The target is a DUF5004 domain-containing protein from Sphingobacteriaceae.

Target sequence: MNNIKYIILALCVISVWGCKPEEFGPIGAEDNILKEMQGTWGLTKVTQVDQDATTKGFPYKQLDITNVYAYKDLSIALQGDASGAPTSFTITPGNSPKISDFNTGNWVVDNAKAPTIITLKNGNMTSDLTLGSYAGLKSGKFYLRKIKKANGKIVVSYIYEFTKK

Starting minibinder: MELEMTEKEFKKFLKENKGKTYMLIQFPEKDKDGKRVAVVNIFPPDGPPDPDNLLGIIHVRFLDDD

Co-folded model of the target and the binder:
Amino acid sequence: MNNIKYIILALCVISVWGCKPEEFGPIGAEDNILKEMQGTWGLTKVTQVDQDATTKGFPYKQLDITNVYAYKDLSIALQGDASGAPTSFTITPGNSPKISDFNTGNWVVDNAKAPTIITLKNGNMTSDLTLGSYAGLKSGKFYLRKIKKANGKIVVSYIYEFTKK
Amino acid sequence: MELEMTEKEFKKFLKENKGKTYMLIQFPEKDKDGKRVAVVNIFPPDGPPDPDNLLGIIHVRFLDDD
């Protein structure tokens, strides 16, 4: 009888220590996305989407251009503080075409629960990176999109596949 | 933009434009129809040939012979 009470007391102490209520939004969702975006990501695939070719029915509306340039040289490190909030970024471009005009600074997102834009900042400079799919974050993948317009119409978009290092 | 020419005409086109523009050329491998196409990315001659500097895309369909 005393041994059972002692075992139950020990389990209660462990349970109390680990079972405190959480005071934040949807359980796990907010922390998972921003925390899962943190890390060092290598650029592994770039697809060029020709919107004019798509509209006019030209062949070859999508091209894998990963090996036309040294895209695989490029990596981006996204850092965060202890709470998972974004802090600094570093781009190591190597000989890759640029994804930003500056390679160091801070990053923020437009919506912590459902980000659609990463904004890079360095002093007065800003650069917006449009997020593509990040459903694969837990599998170590996310996508960026870059859109090029002419005369107010989208003519080319680029899909950048990042893979966690 | 889509252009049609022979491969000889295409080589002449590239030679005549050397130094006037920067051209990156791909021959797509995904076309299973057996058609021969080049996709040409056009850039300014004096800048880096990166996506932000892209001026345009030309699709070249190769004509047979001569």

All structures here are computer models, and the effects on binding are predicted from them rather than measured.

## Trial 1: Strands 3 and 5

The starting binder, our first template, receives D31K, I57E and R61G, and predicted binding is reduced. Neither version can be placed reliably on the target, so there are no contacts to explain the difference. The edits are dropped.

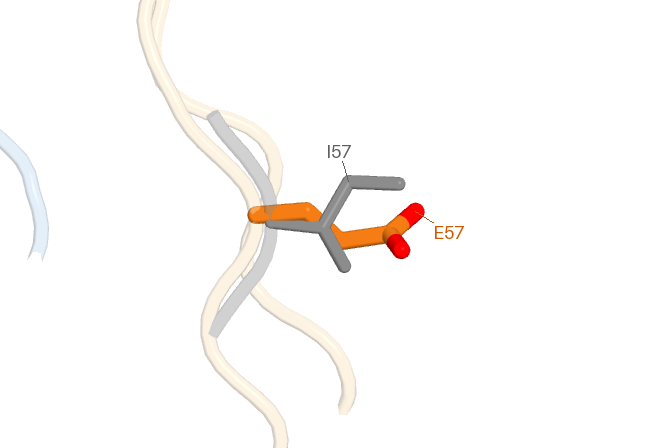
I57E with the old binder overlaid on the new pose, old side chain gray and new orange; target residues, blue in close-ups, are too distant to appear. These views use one predicted model apiece and draw its polar contacts as dashes; only those that persist from model to model count as bonds in the text.

## Trial 2: Strand 2 and loops

With N17Y, Q26N and D50S, the modelled interface deteriorates. Q26N shortens an amide side chain on strand 2, but the binder's placement remains too uncertain to suggest a cause. The template stays.

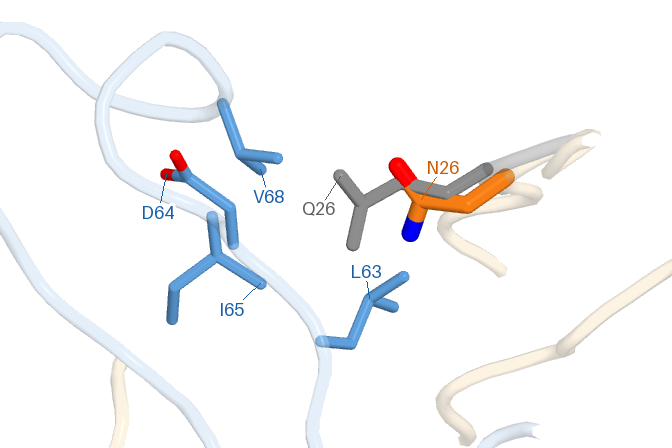
Q26N beside target Leu63, Asp64, Ile65 and Val68.

## Trial 3: Two lysines and a serine

Together, Q26K, P49K and D50S are predicted to boost binding greatly. The binder now has a well-defined position. Its Lys26 lies against target Tyr60 and Leu63, plausibly using lysine's long hydrocarbon stem. In the loop, binder Lys49 makes a backbone hydrogen bond to target Tyr69, which binder Ser50 only grazes.

Replacing proline frees a backbone NH and loosens the loop, which may allow that bond, though no edit is isolated. All three enter the template.

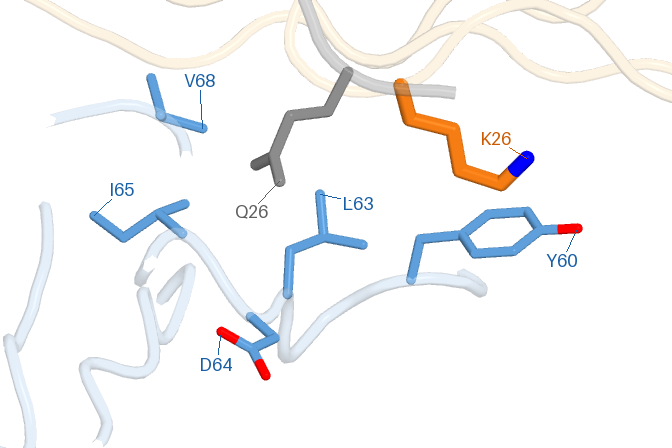
Q26K with target Tyr60, Leu63, Asp64, Ile65 and Val68.

## Trial 4: Positions 26, 37 and 51

K26V, V37Y and P51D sharply reduce predicted binding. In the template, binder Pro51 nestles against target Tyr69, Pro97 and Tyr158, and its backbone hydrogen-bonds to that last tyrosine. A charged aspartate probably suits these rings poorly. The other edits alter side chains resting on target Tyr60, and the variant, which has no reliable placement, is discarded.

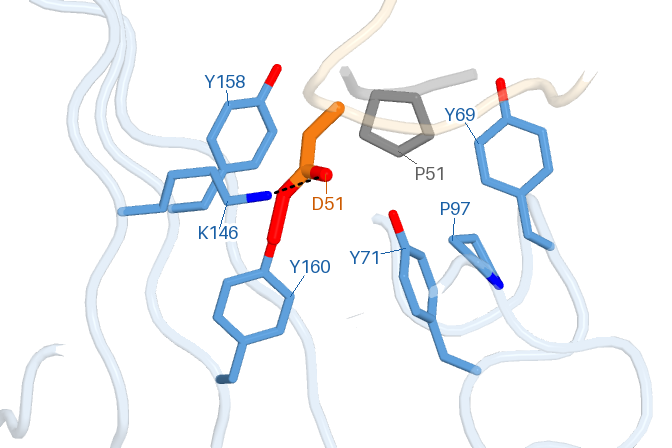
P51D among target Tyr69, Tyr71, Pro97, Lys146 and Tyr158.

## Trial 5: Positions 1, 26 and 51

M1D, K26Y and P51D are predicted to be very harmful. Binder Met1 had a backbone hydrogen bond to target Asp52, but now no contact can be trusted. Tyrosine may be too broad for the space binder Lys26 occupies, although P51D alone could explain both this result and the previous one.

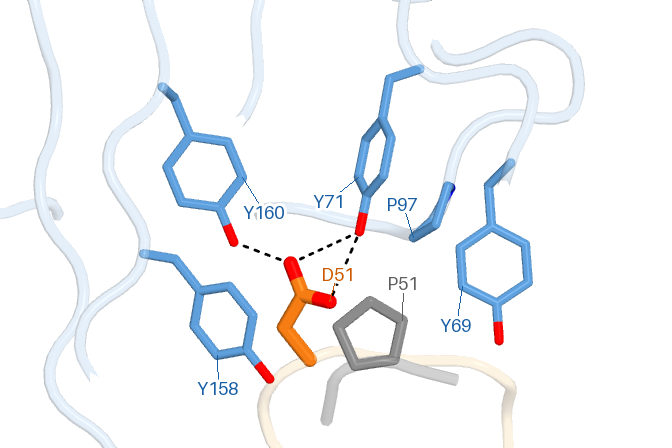
P51D near target Tyr69, Pro97, Tyr158 and Tyr160.

## Trial 6: Positions 26, 41 and 51

After K26P, N41F and P51D, the modelled interface deteriorates severely and loses its defined arrangement. Proline may distort strand 2, and a phenylalanine side chain cannot reproduce binder Asn41's hydrogen bond to target Gln48. Neither effect can be separated from that of P51D.

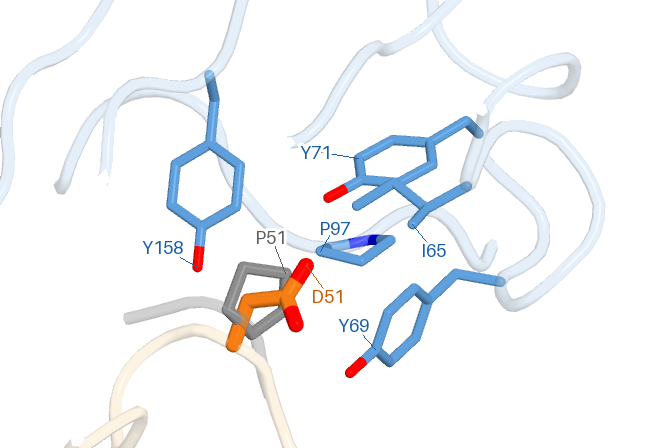
P51D overlaid on the template's pose, with target Ile65, Tyr69, Pro97 and Tyr158.

## Trial 7: Positions 2, 43 and 51

E2Y, F43V and P51A are predicted to diminish binding greatly. In the template, Glu2 leans on target Phe58, while binder Phe43 only brushes target Tyr69. The variant docks uncertainly even with a small, neutral residue at 51, hinting that proline's shape or stiffness matters, although the other edits could contribute.

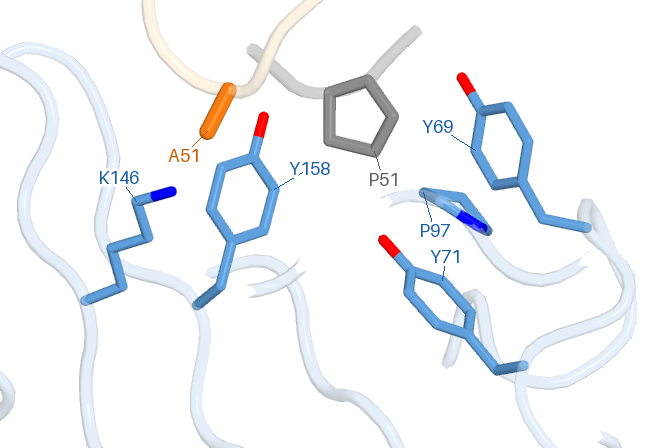
P51A superimposed on the template's pose, beside target Tyr69, Pro97 and Tyr158.

## Trial 8: Positions 41, 51 and 59

With N41T, P51M and H59Y, predicted binding is much reduced, and no dependable complex emerges. Methionine is nonpolar but flexible, so it may not hold the loop as proline does. The other edits put hydrogen bonds at risk: binder Asn41's to target Gln48, and binder His59's to target Asp50 and the backbone of target Pro59.

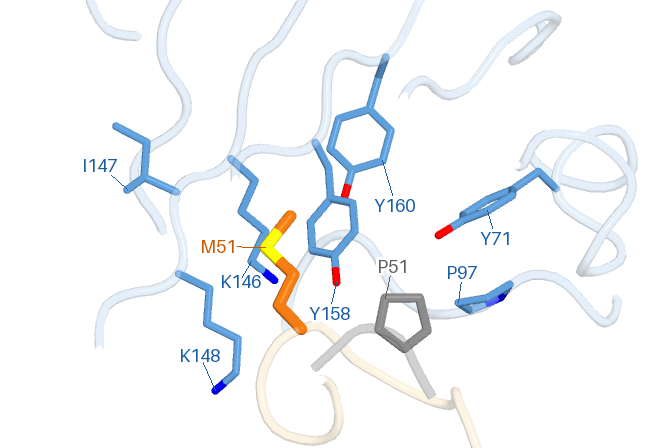
P51M laid onto the template's pose, with target Tyr71, Pro97, Lys148 and Tyr158.

## Trial 9: Larger hydrophobic side chains

V39F, P51I and D52W make the modelled interface deteriorate badly. Binder Val39 had rested on target Leu63, and binder Asp52 had formed a salt bridge with target Lys146. Tryptophan cannot keep that bridge, and the added bulk may crowd the site, though the new placement is too doubtful to tell.

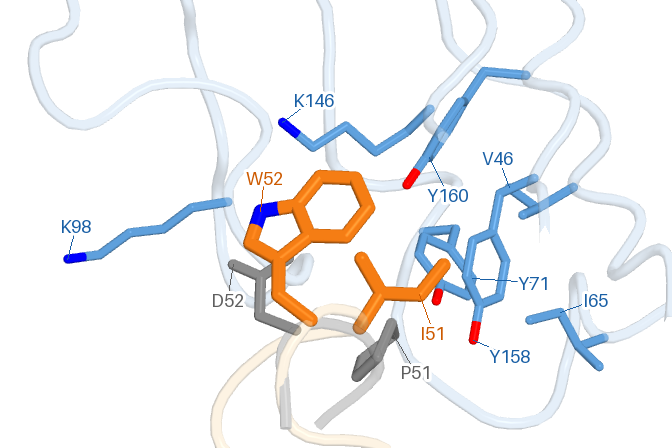
D52W and P51I with target Tyr71, Lys98, Lys146 and Tyr158.

## Trial 10: Positions 23, 50 and 52

The combination of M23F, S50N and D52E is predicted to be strongly harmful. Binder Phe23 loses the methionine's contact with target Tyr69, which binder position 50 still only skims. Binder Glu52 escapes the aspartate's close approach to the like charge of target Asp101, but gives up the salt bridge to target Lys146. Instead it meets target Lys98 and makes a backbone hydrogen bond to target Lys148.

The binder shifts, and its Lys26 leaves target Tyr60. Even fairly conservative edits can apparently upset the fit, and these are not kept.

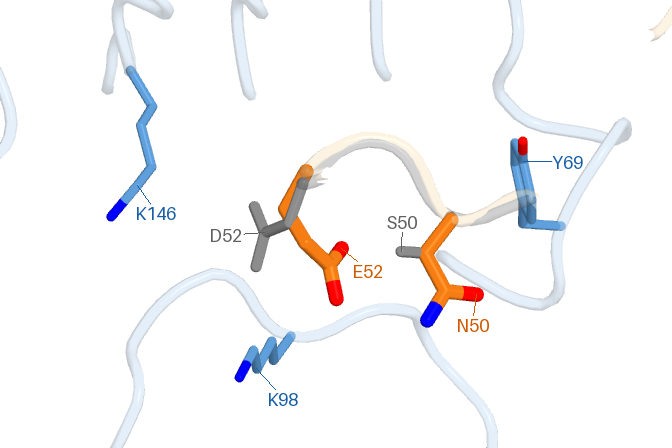
D52E and S50N beside target Tyr69, Lys98 and Lys146.

## Trial 11: Positions 35, 45 and 59

With K35N, P45K and H59Q, the modelled interface improves. Binder Gln59 keeps the histidine's hydrogen bond to target Asp50 and its contacts with target Phe58 and Tyr60, while its bond to the target backbone moves from Pro59 to Tyr60. A flexible amide may reach these partners more comfortably.

Binder positions 35 and 45 have no lasting target contact before or after, so H59Q is the likeliest cause, though unproven. The template takes all three.

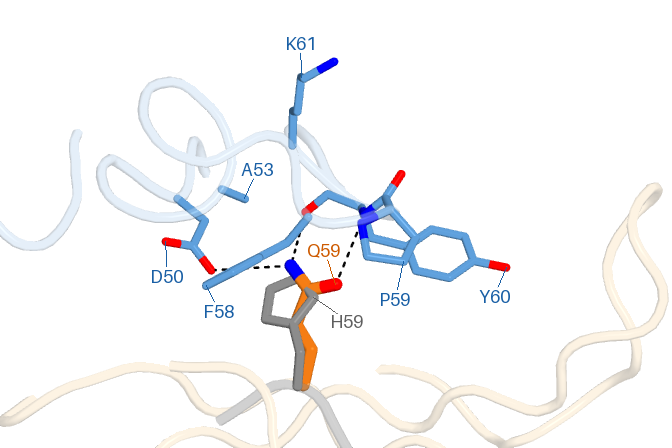
H59Q with target Asp50, Phe58, Pro59 and Tyr60.

## Trial 12: Positions 19, 42 and 47

G19D, I42V and G47S are predicted to be helpful. None of these positions consistently touches the target in either design, but binder Val37 gains a contact with target Pro59. Replacing loop glycines might steady the binder, though the contacts do not establish a cause. This becomes the template.

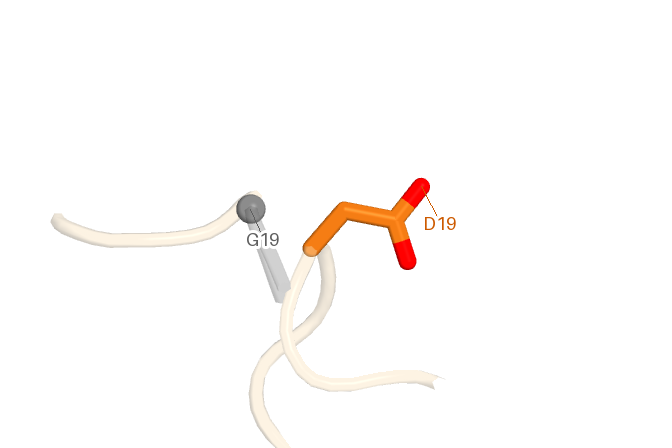
G19D, with no target residue near enough to draw.

## Trial 13: Positions 2, 43 and 51 revisited

Predicted binding falls steeply with E2T, F43I and P51E, and the binder's position becomes uncertain. The template's Glu2 hydrogen-bonds to target Thr54 and lies against both it and target Phe58, a reach threonine may lack. P51E again puts a charge where proline met the target's rings, though the neutral replacements suggest that losing proline may be enough.

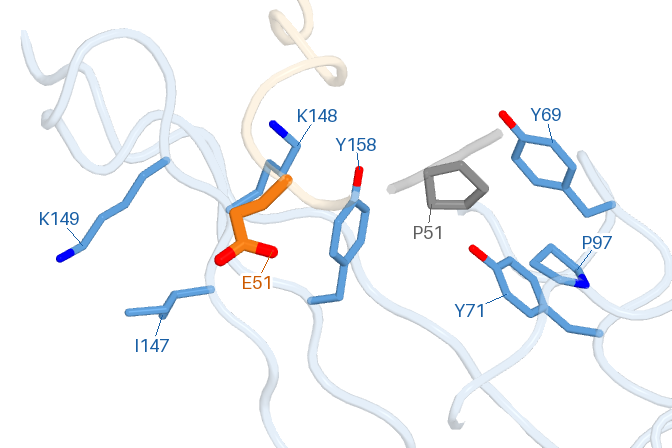
P51E overlaid on the template's pose, near target Tyr69, Pro97, Lys148 and Tyr158.

## Trial 14: Positions 4, 49 and 54

E4W, K49R and L54H are predicted to diminish binding substantially. Backbone hydrogen bonds disappear between binder position 49 and target Tyr69, and between binder position 54 and target Lys148. Binder His54 retains the leucine's contact with target Val156 and hydrogen-bonds to target Tyr158, while binder Trp4 finds no steady partner.

The binder moves, gaining contacts with target Ile65 and Lys98. However, its Pro51 leaves target Tyr69 and Pro97, and its Glu2 leaves target Phe58. The gains apparently do not repay the losses.

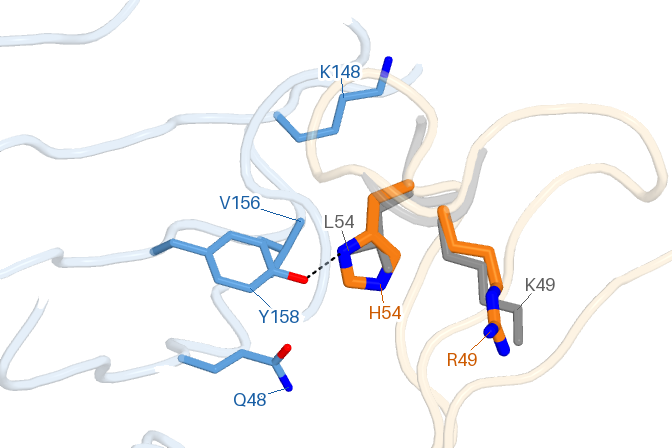
L54H and K49R, with the old binder overlaid on the new pose, near target Gln48, Lys148, Val156 and Tyr158.

## Trial 15: Positions 1, 4 and 54

With M1N, E4W and L54E, the modelled interface deteriorates sharply. The strand 1 edits make little or no target contact. Binder Glu54, like histidine, keeps target Val156 but trades the backbone bond with target Lys148 for a hydrogen bond to target Tyr158. The binder shifts and its Pro51 loses its own bond to that tyrosine, suggesting that the new partner competes with the old.

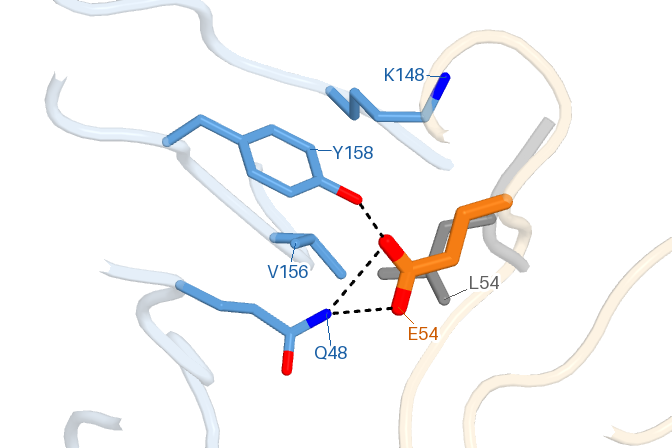
L54E beside target Gln48, Lys148, Val156 and Tyr158.

## Trial 16: Positions 3, 23 and 54

L3E, M23V and L54Y are predicted to be highly harmful, leaving no convincing bound arrangement. Binder Leu3 had only grazed target Phe58. Valine may be too short to replace binder Met23 against target Tyr69, and tyrosine may fit less well than leucine against target Val156.

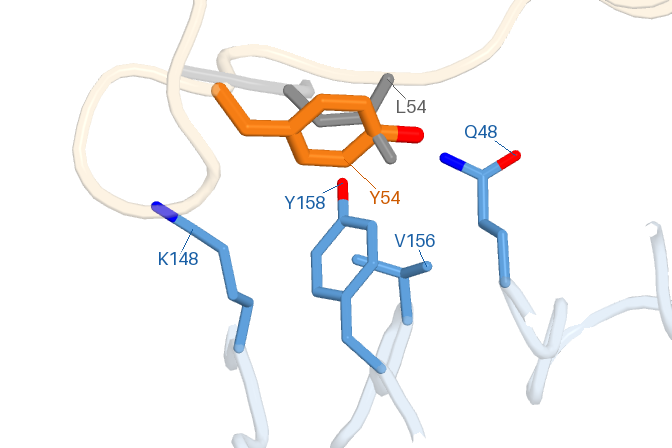
L54Y with target Gln48, Lys148, Val156 and Tyr158.

## Trial 17: Positions 2, 41 and 54

After E2D, N41E and L54K, predicted binding is greatly reduced. Aspartate keeps binder Glu2's charge but may fall short of target Thr54, while lysine brings a charge toward nonpolar target Val156. Binder Asn41 scarcely meets target Gln48 in this template. With no trustworthy placement for the variant, the cause remains open, and the template stays.

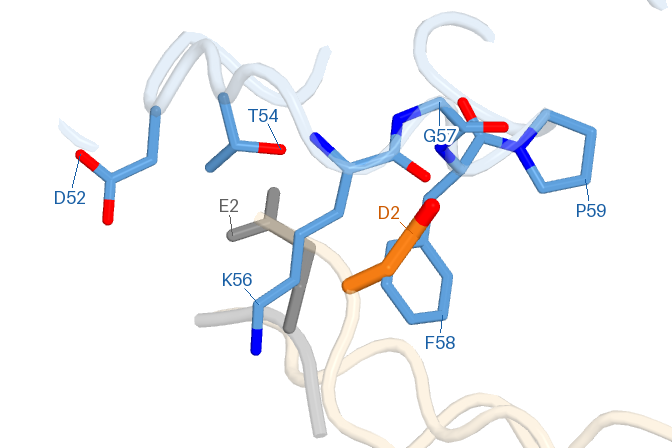
E2D laid onto the template's pose, with target Asp52, Thr54, Lys56 and Phe58.

## What this target wants

The best design comes from trial 12 and carries G19D, Q26K, K35N, I42V, P45K, G47S, P49K, D50S and H59Q. Its interface is modelled with confidence, and predicted binding is greatly improved over the start.

Final sequence: MELEMTEKEFKKFLKENKDKTYMLIKFPEKDKDGNRVAVVNVFPKDSPKSPDNLLGIIQVRFLDDD

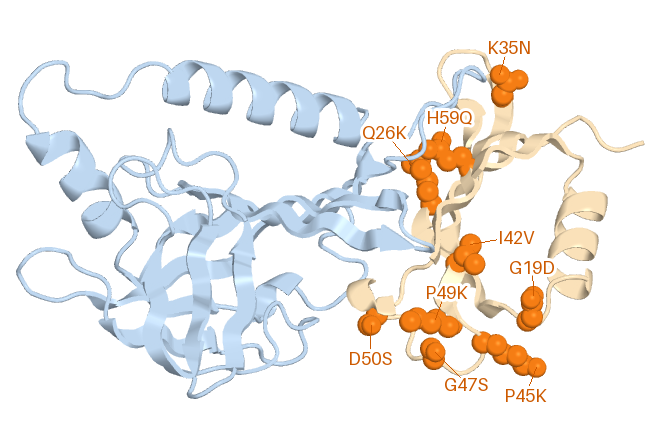
The final complex, target pale blue and binder pale orange, with side chains that differ from the start as orange spheres.

The predictions favor a binder sheet that lays aliphatic side chains across target Pro59, Tyr60, Leu63, Val68 and Tyr69. Binder Met23, Ile25, Val37, Val39 and the long Lys26 supply them. On strand 5, binder Ile57 covers target Gln48, Asp50 and Val156. Long polar side chains are favored around target Phe58: binder Arg61, Gln59 and Glu2 all lie against it, the latter two also hydrogen-bonding to target Asp50 and Thr54, respectively.

In the binder's loop, the models favor proline at 51 against target Tyr69, Pro97 and Tyr158, aspartate at 52 opposite target Lys146, and leucine at 54 on target Val156. This loop also makes backbone hydrogen bonds to target Tyr69, Tyr158 and Lys148, so its shape probably matters alongside its chemistry.

The predictions disfavor trading these contacts for extra bulk or new polar partners. Every variant replacing binder Pro51 (with Asp, Glu, Ala, Met or Ile) or Leu54 (with His, Glu, Tyr or Lys) has far weaker predicted binding. Each carries other edits too, so the case for preserving these residues rests on the repeated pattern.